User: The target is a HicB family antitoxin of a type II toxin-antitoxin system from Bacteroidota: MEKIKVIVEKTGTGYSAYNNSYPGVVSAARSWDELKRQYDEAIELHFEGMAEEGENIPENYKLEFVLDLEQFFDFYDIFNVSALAGRIGMNPTQLHQYKDGHKQPSEKTSLKILNGIHTLAEDLLSVR

The starting design is a 79-residue minibinder: MKKSPRIVRLLTQIYHISKRYLDFAASGDDDPEDVEAFARAFERLIESLKKEFKEGDSEIDDEVLEAIESLMELFERLQ

Predicted complex (target, then binder):
Amino acid sequence: MEKIKVIVEKTGTGYSAYNNSYPGVVSAARSWDELKRQYDEAIELHFEGMAEEGENIPENYKLEFVLDLEQFFDFYDIFNVSALAGRIGMNPTQLHQYKDGHKQPSEKTSLKILNGIHTLAEDLLSVR
Amino acid sequence: MKKSPRIVRLLTQIYHISKRYLDFAASGDDDPEDVEAFARAFERLIESLKKEFKEGDSEIDDEVLEAIESLMELFERLQ
């Protein structure tokens, strides 16, 4: 089974996705789940086109959607990464490695970070 | 001139993302930050087209030019 890493960039309230091996295959959506559904459609169209031309396509593959944390922290540049790691229950050294681009998170880790930030935002909304 | 298969696949992707953008716009949801995600996707498609014409021996035909102009028009609306 071939694993295809799909790189997810967070924008304002939305996401965009791409993959370096299939650069013309992109999607954009408001939510992570919709982003995945749209990317599945886009890559199926791409593979159909390849198959029509007799090009080899993966028989079995799995898409893994990973957050580009270097891009993320450039976009949300107000975070102290070590303090954020503590707030979301993550090792600070590990989060710095993602920020610096030295390591790529798994999809599970990407969602953990996003969920942790979402929880922090909910806490902040209670401040009056 | 016959388009290469790689260019045909990019045109299909342009159609796909443009359809998603038009569905989004038709929903009446005017959040400007959501629009940025489509701008990022459009930029990557434009870059992929530039690469295919730079590396290929193909000329831009009327159909490809029309697709590029439509994508650029949508992108300008997002600015």

How does it sit?

Expert: Its first helix lies against the target's helical residues Q38 to E53 and the loop at G24 and V25. Its second crosses the target's strands and the T11 to G14 loop, forming salt bridges with target E9 and R30. All structures and binding changes here are computed predictions, not measurements.

User: Is T12R+Q13L+S48Y expected to keep, gain or lose binding?

Expert: It is predicted to gain binding, and becomes the parent, the design to build on. Binder R12 trades contact with target L45 for a salt bridge to E52. Binder L13 gives up glutamine's hydrogen bond to the target's A42 backbone, keeps G24 and V25, and adds H46. Binder Y48 rests on target P23 and G24, which serine only grazed. Better nonpolar coverage may explain the gain, though no mutation is isolated.

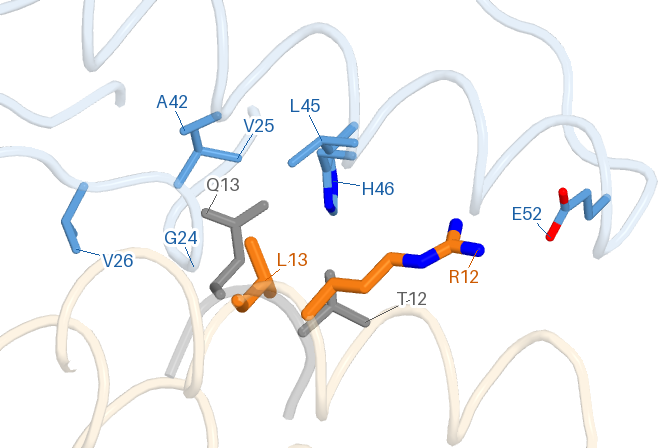
Q13L and T12R near target G24, V25, H46 and E52, with old side chains gray, new ones orange and target residues blue. Each close-up shows one of several predicted models, with close polar atoms joined by dashes; only those that persist from model to model count as bonds in the text.

User: Does R20F+Y48N lose or gain affinity relative to that parent?

Expert: It loses much of its predicted affinity, so the parent stays. Binder R20 lay against target Q38, and binder Y48 covered target P23 and G24. The mutant cannot be placed reliably, leaving its new contacts unknown.

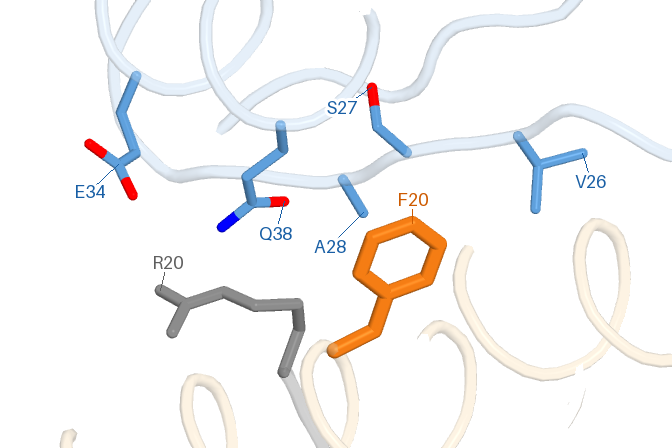
R20F near target S27, A28 and Q38.

User: Is D31N+A37P an upgrade for binding?

Expert: Yes, a predicted upgrade, and both mutations carry forward. Binder D31 only brushed target T13, and N31 has no lasting contact. Binder P37 keeps target G14 and exchanges Y15 for A29, while binder E33 gains a backbone hydrogen bond to target T13. Proline's compact, rigid ring may suit this close approach, but its share of the gain is uncertain.

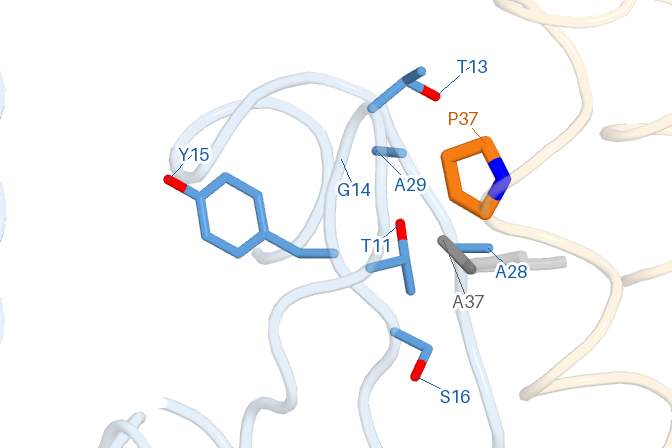
A37P near target G14, Y15 and A29.

User: Would R6K+R40N make a stronger or weaker binder?

Expert: Weaker, by prediction, so neither is kept. Binder position 6 hardly reaches target E53 either way. Binder R40 formed a salt bridge with target E9 and leaned on S16, whereas the shorter, neutral asparagine only skims them. The lost charge pair is the likelier cause.

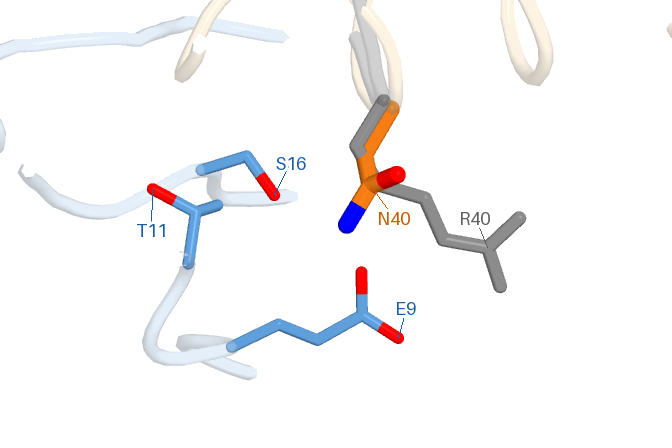
R40N near target E9, T11 and S16.

User: Should I expect F24I+F38L to keep, gain or lose binding?

Expert: Expect a gain; this mutant is the new parent. Binder F24 touched target A29 and E34, while I24 has no steady partner. Binder L38 sits on target A28 as phenylalanine did. Elsewhere, binder R9 moves its salt bridge from target E53 to E55, and binder P5 and V8 gain contacts with that acidic pair. The local contacts do not readily explain the improvement.

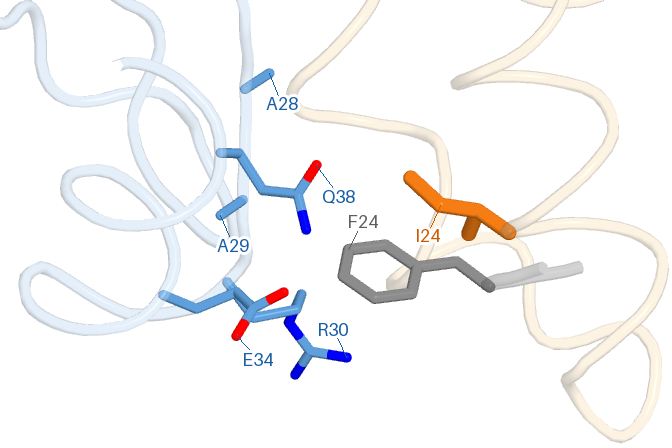
F24I near target A29, R30 and E34.

User: Does P5L+L13N gain or lose affinity?

Expert: Predicted affinity falls sharply, and the parent stands. Binder L5 retains proline's contacts with target E53 and E55. Binder N13 hydrogen-bonds to the target's G24 backbone but loses leucine's packing against V25 and H46, suggesting that a polar bond is a poor substitute for hydrophobic contact here.

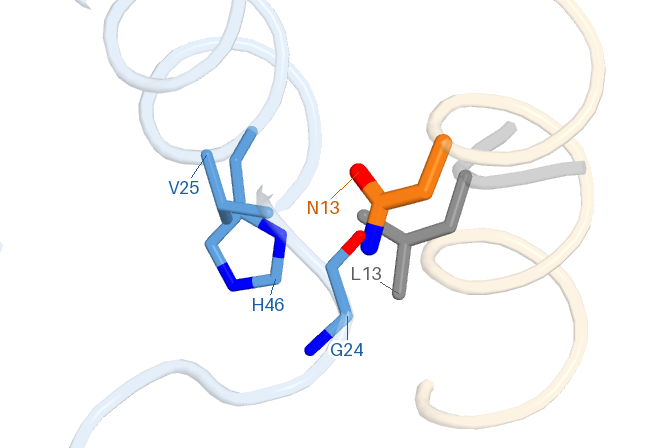
L13N near target G24, V25 and H46.

User: Is R9Y+R20E an upgrade over the parent?

Expert: No, it is a large predicted downgrade and is dropped. Binder R9 lay along target H46 and M50 and paired with E55, while binder R20 hydrogen-bonded to the target's A28 backbone. No dependable arrangement emerges for the mutant. Removing two positive charges and adding a negative one plausibly suits this acidic target badly.

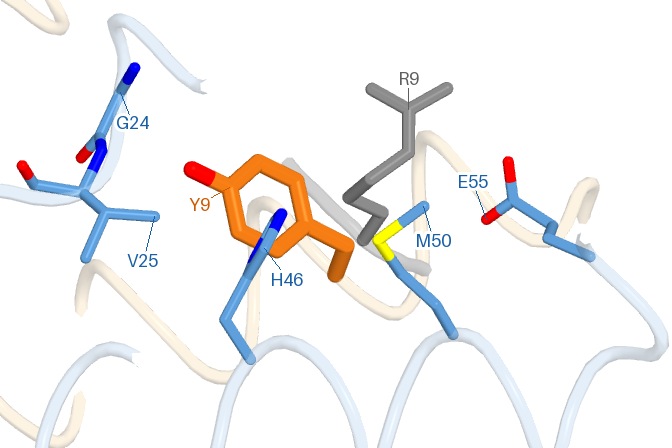
R9Y laid onto the parent's pose, near target H46, M50 and E55.

User: Would you call L13F+P37K a stronger or weaker binder?

Expert: Much weaker in the prediction, so the parent remains. Binder L13 fitted against target G24, V25 and H46, and binder P37 against target G14 and A29. Both replacements are larger and might crowd these sites, but the mutant's position is too uncertain to tell.

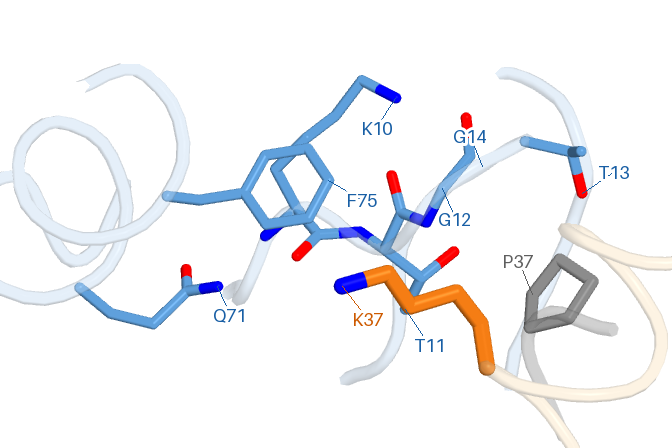
P37K laid onto the parent's pose, near target T11, G12, T13 and G14.

User: Is L13N+H16T likely to keep, gain or lose binding?

Expert: It is expected to lose binding heavily and is set aside. Binder N13 hydrogen-bonds to target H46 and the G24 backbone, yet again loses packing against V25 and H46. Binder T16 keeps histidine's contact with target A42, while binder R20 loses its bond to target A28. Two losses sharing L13N point toward a preference for leucine, though neither tests it alone.

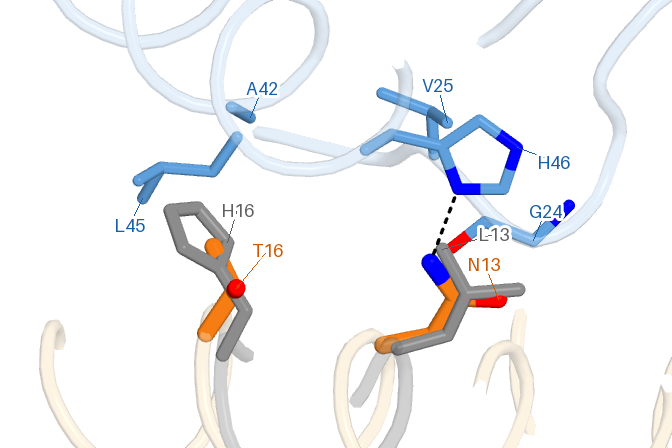
L13N and H16T near target G24, V25, A42 and H46.

User: Does affinity rise or fall with I17V+E33Y?

Expert: Computed affinity falls steeply, so neither carries forward. Binder V17, a carbon smaller than isoleucine, now scarcely reaches target V26. Binder E33 had a salt bridge to target R30 and a backbone hydrogen bond to T13, whereas tyrosine holds no stable contact. Either loss could matter.

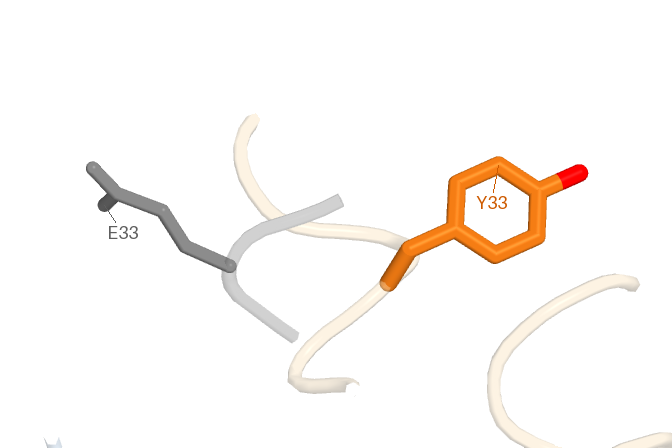
E33Y, with the parent laid onto the mutant's pose and no target residue close enough to draw.

User: Would L13H+P37S be an upgrade?

Expert: No, it is modelled as a severe downgrade, and the parent is retained. The mutant has no trustworthy placement. Both mutations put polar groups where the parent makes nonpolar contacts, binder L13 around target V25 and binder P37 at target G14 and A29, which may account for the loss.

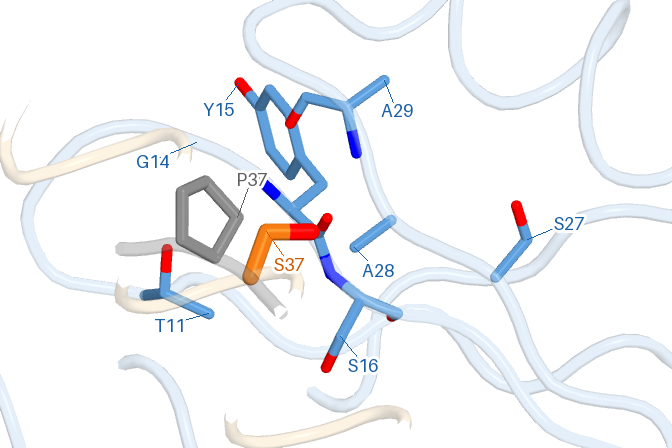
P37S laid onto the parent's pose, near target G14, Y15 and A29.

User: With P5Y+R40Y+Y48V, is the binder stronger or weaker?

Expert: It is predicted to be far weaker and is discarded. Binder Y5 keeps target E53 but loses E55. Binder Y40 touches target T11 in place of arginine's E9 salt bridge and S16 contact. Binder V48 still meets target P23 and G24, with a smaller side chain. As with R40N, the missing bridge is a suspect, but the three effects cannot be separated.

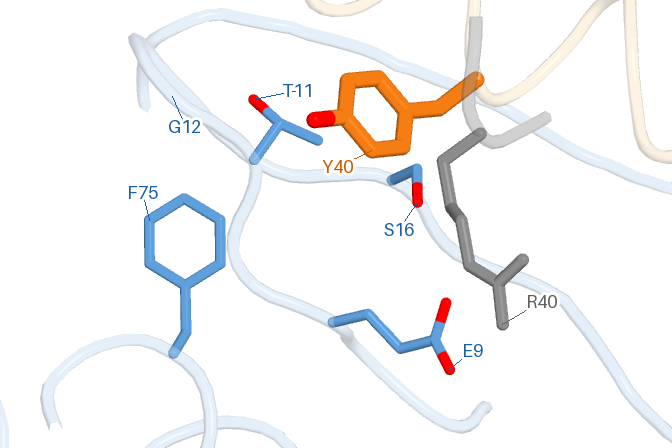
R40Y near target E9, T11 and S16.

User: Is P5E+E33K+L38F expected to keep, gain or lose binding?

Expert: A large loss is expected, leaving the parent in place. No reliable complex is predicted, but the parent's contacts suggest charge repulsion: binder E5 would face target E53 and E55, and binder K33 would face target R30. Binder F38 contacted target A28 in earlier designs, so it seems a less likely cause.

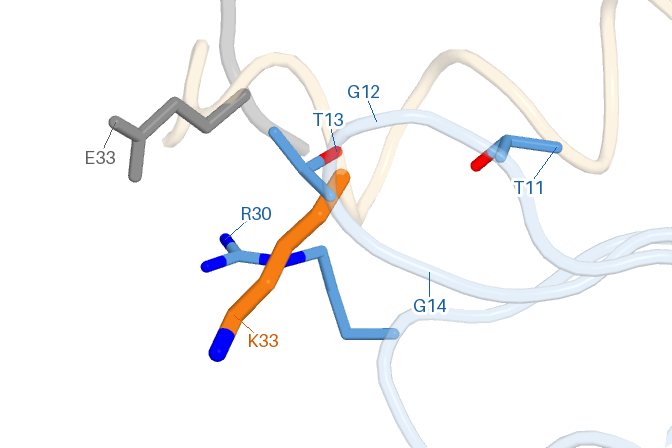
E33K laid onto the parent's pose, near target T13 and R30.

User: Does E36D+L45I lose or gain affinity against the parent?

Expert: It loses a great deal of modelled affinity and is not kept. Binder D36 preserves glutamate's hydrogen bonds to target T11, G12 and T13 but stops packing against G12. Binder I45 only grazes target G24, where leucine rested, and binder P5, V8 and R20 also lose contacts. Side-chain length and branching appear to matter even when the chemistry is conserved.

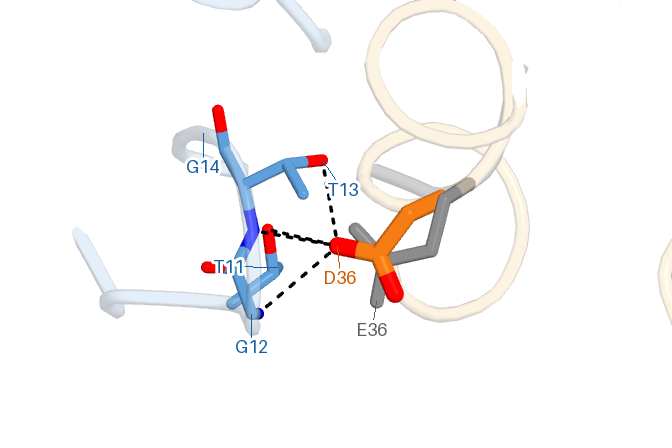
E36D near target T11, G12 and T13.

User: Is E33D+L45A an upgrade for binding?

Expert: No, it is a major predicted downgrade, so the parent holds. Both side chains shorten, which could pull binder position 33 away from target R30 and binder position 45 away from target G24. That remains an inference, since the mutant's placement is unresolved.

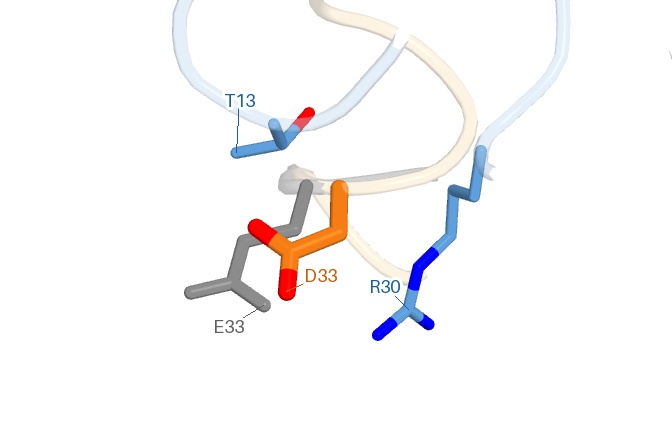
E33D near target T13 and R30.

User: Would H16L+R44K bind more strongly or more weakly?

Expert: Far more weakly, as computed, and it is dropped. Binder L16 touches target L45 instead of A42. Binder K44 still lies against target Y18 but loses arginine's hydrogen bond to it and the salt bridge to E9. Binder R9, I17 and R20 lose packing too. Lysine may be unable to serve two partners as arginine's broad guanidinium group does, though H16L could also contribute.

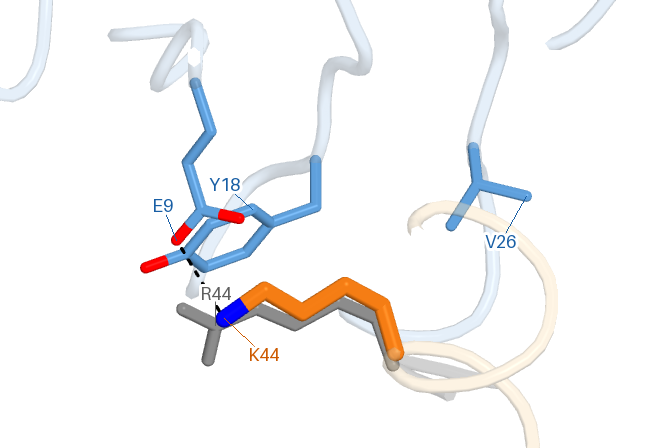
R44K near target E9, Y18 and V26.

User: Which design is best overall?

Expert: The one carrying T12R+Q13L+F24I+D31N+A37P+F38L+S48Y, which has a confidently modelled interface and is predicted to bind far better than the start.

Its sequence is: MKKSPRIVRLLRLIYHISKRYLDIAASGDDNPEDVEPLARAFERLIEYLKKEFKEGDSEIDDEVLEAIESLMELFERLQ

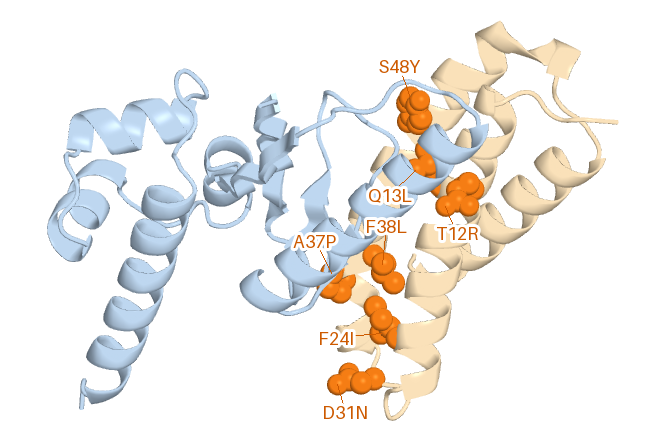
The whole final complex, with the target pale blue, the binder pale orange and side chains that differ from the start as orange spheres.

User: What does this target want from a binder?

Expert: The predictions favor a nonpolar center over the target's P23 to V26 loop, supplied by binder L13, I17, A41, L45 and the aromatic Y48. Beside it, compact binder P37 meets target G14 and A29, and binder L38 covers target A28.

Around that center they favor long, complementary charged side chains: binder R9 for target E55, binder R40 and R44 for target E9, and binder E33, alongside D34, for target R30. Binder R12 and R20 hydrogen-bond to the target's backbone at L45 and A28, while binder E36 holds the target's T11 to T13 loop.

Because the mutations come in groups, preferences at single positions remain inferences. Still, the predictions argue against polar or bulkier residues at binder positions 13 and 37, reversed charges at 20 and 33, and replacing the arginines at 9, 40 and 44. They also discourage shortening or reshaping binder I17, E33, E36, L45 and Y48, even through swaps that look conservative.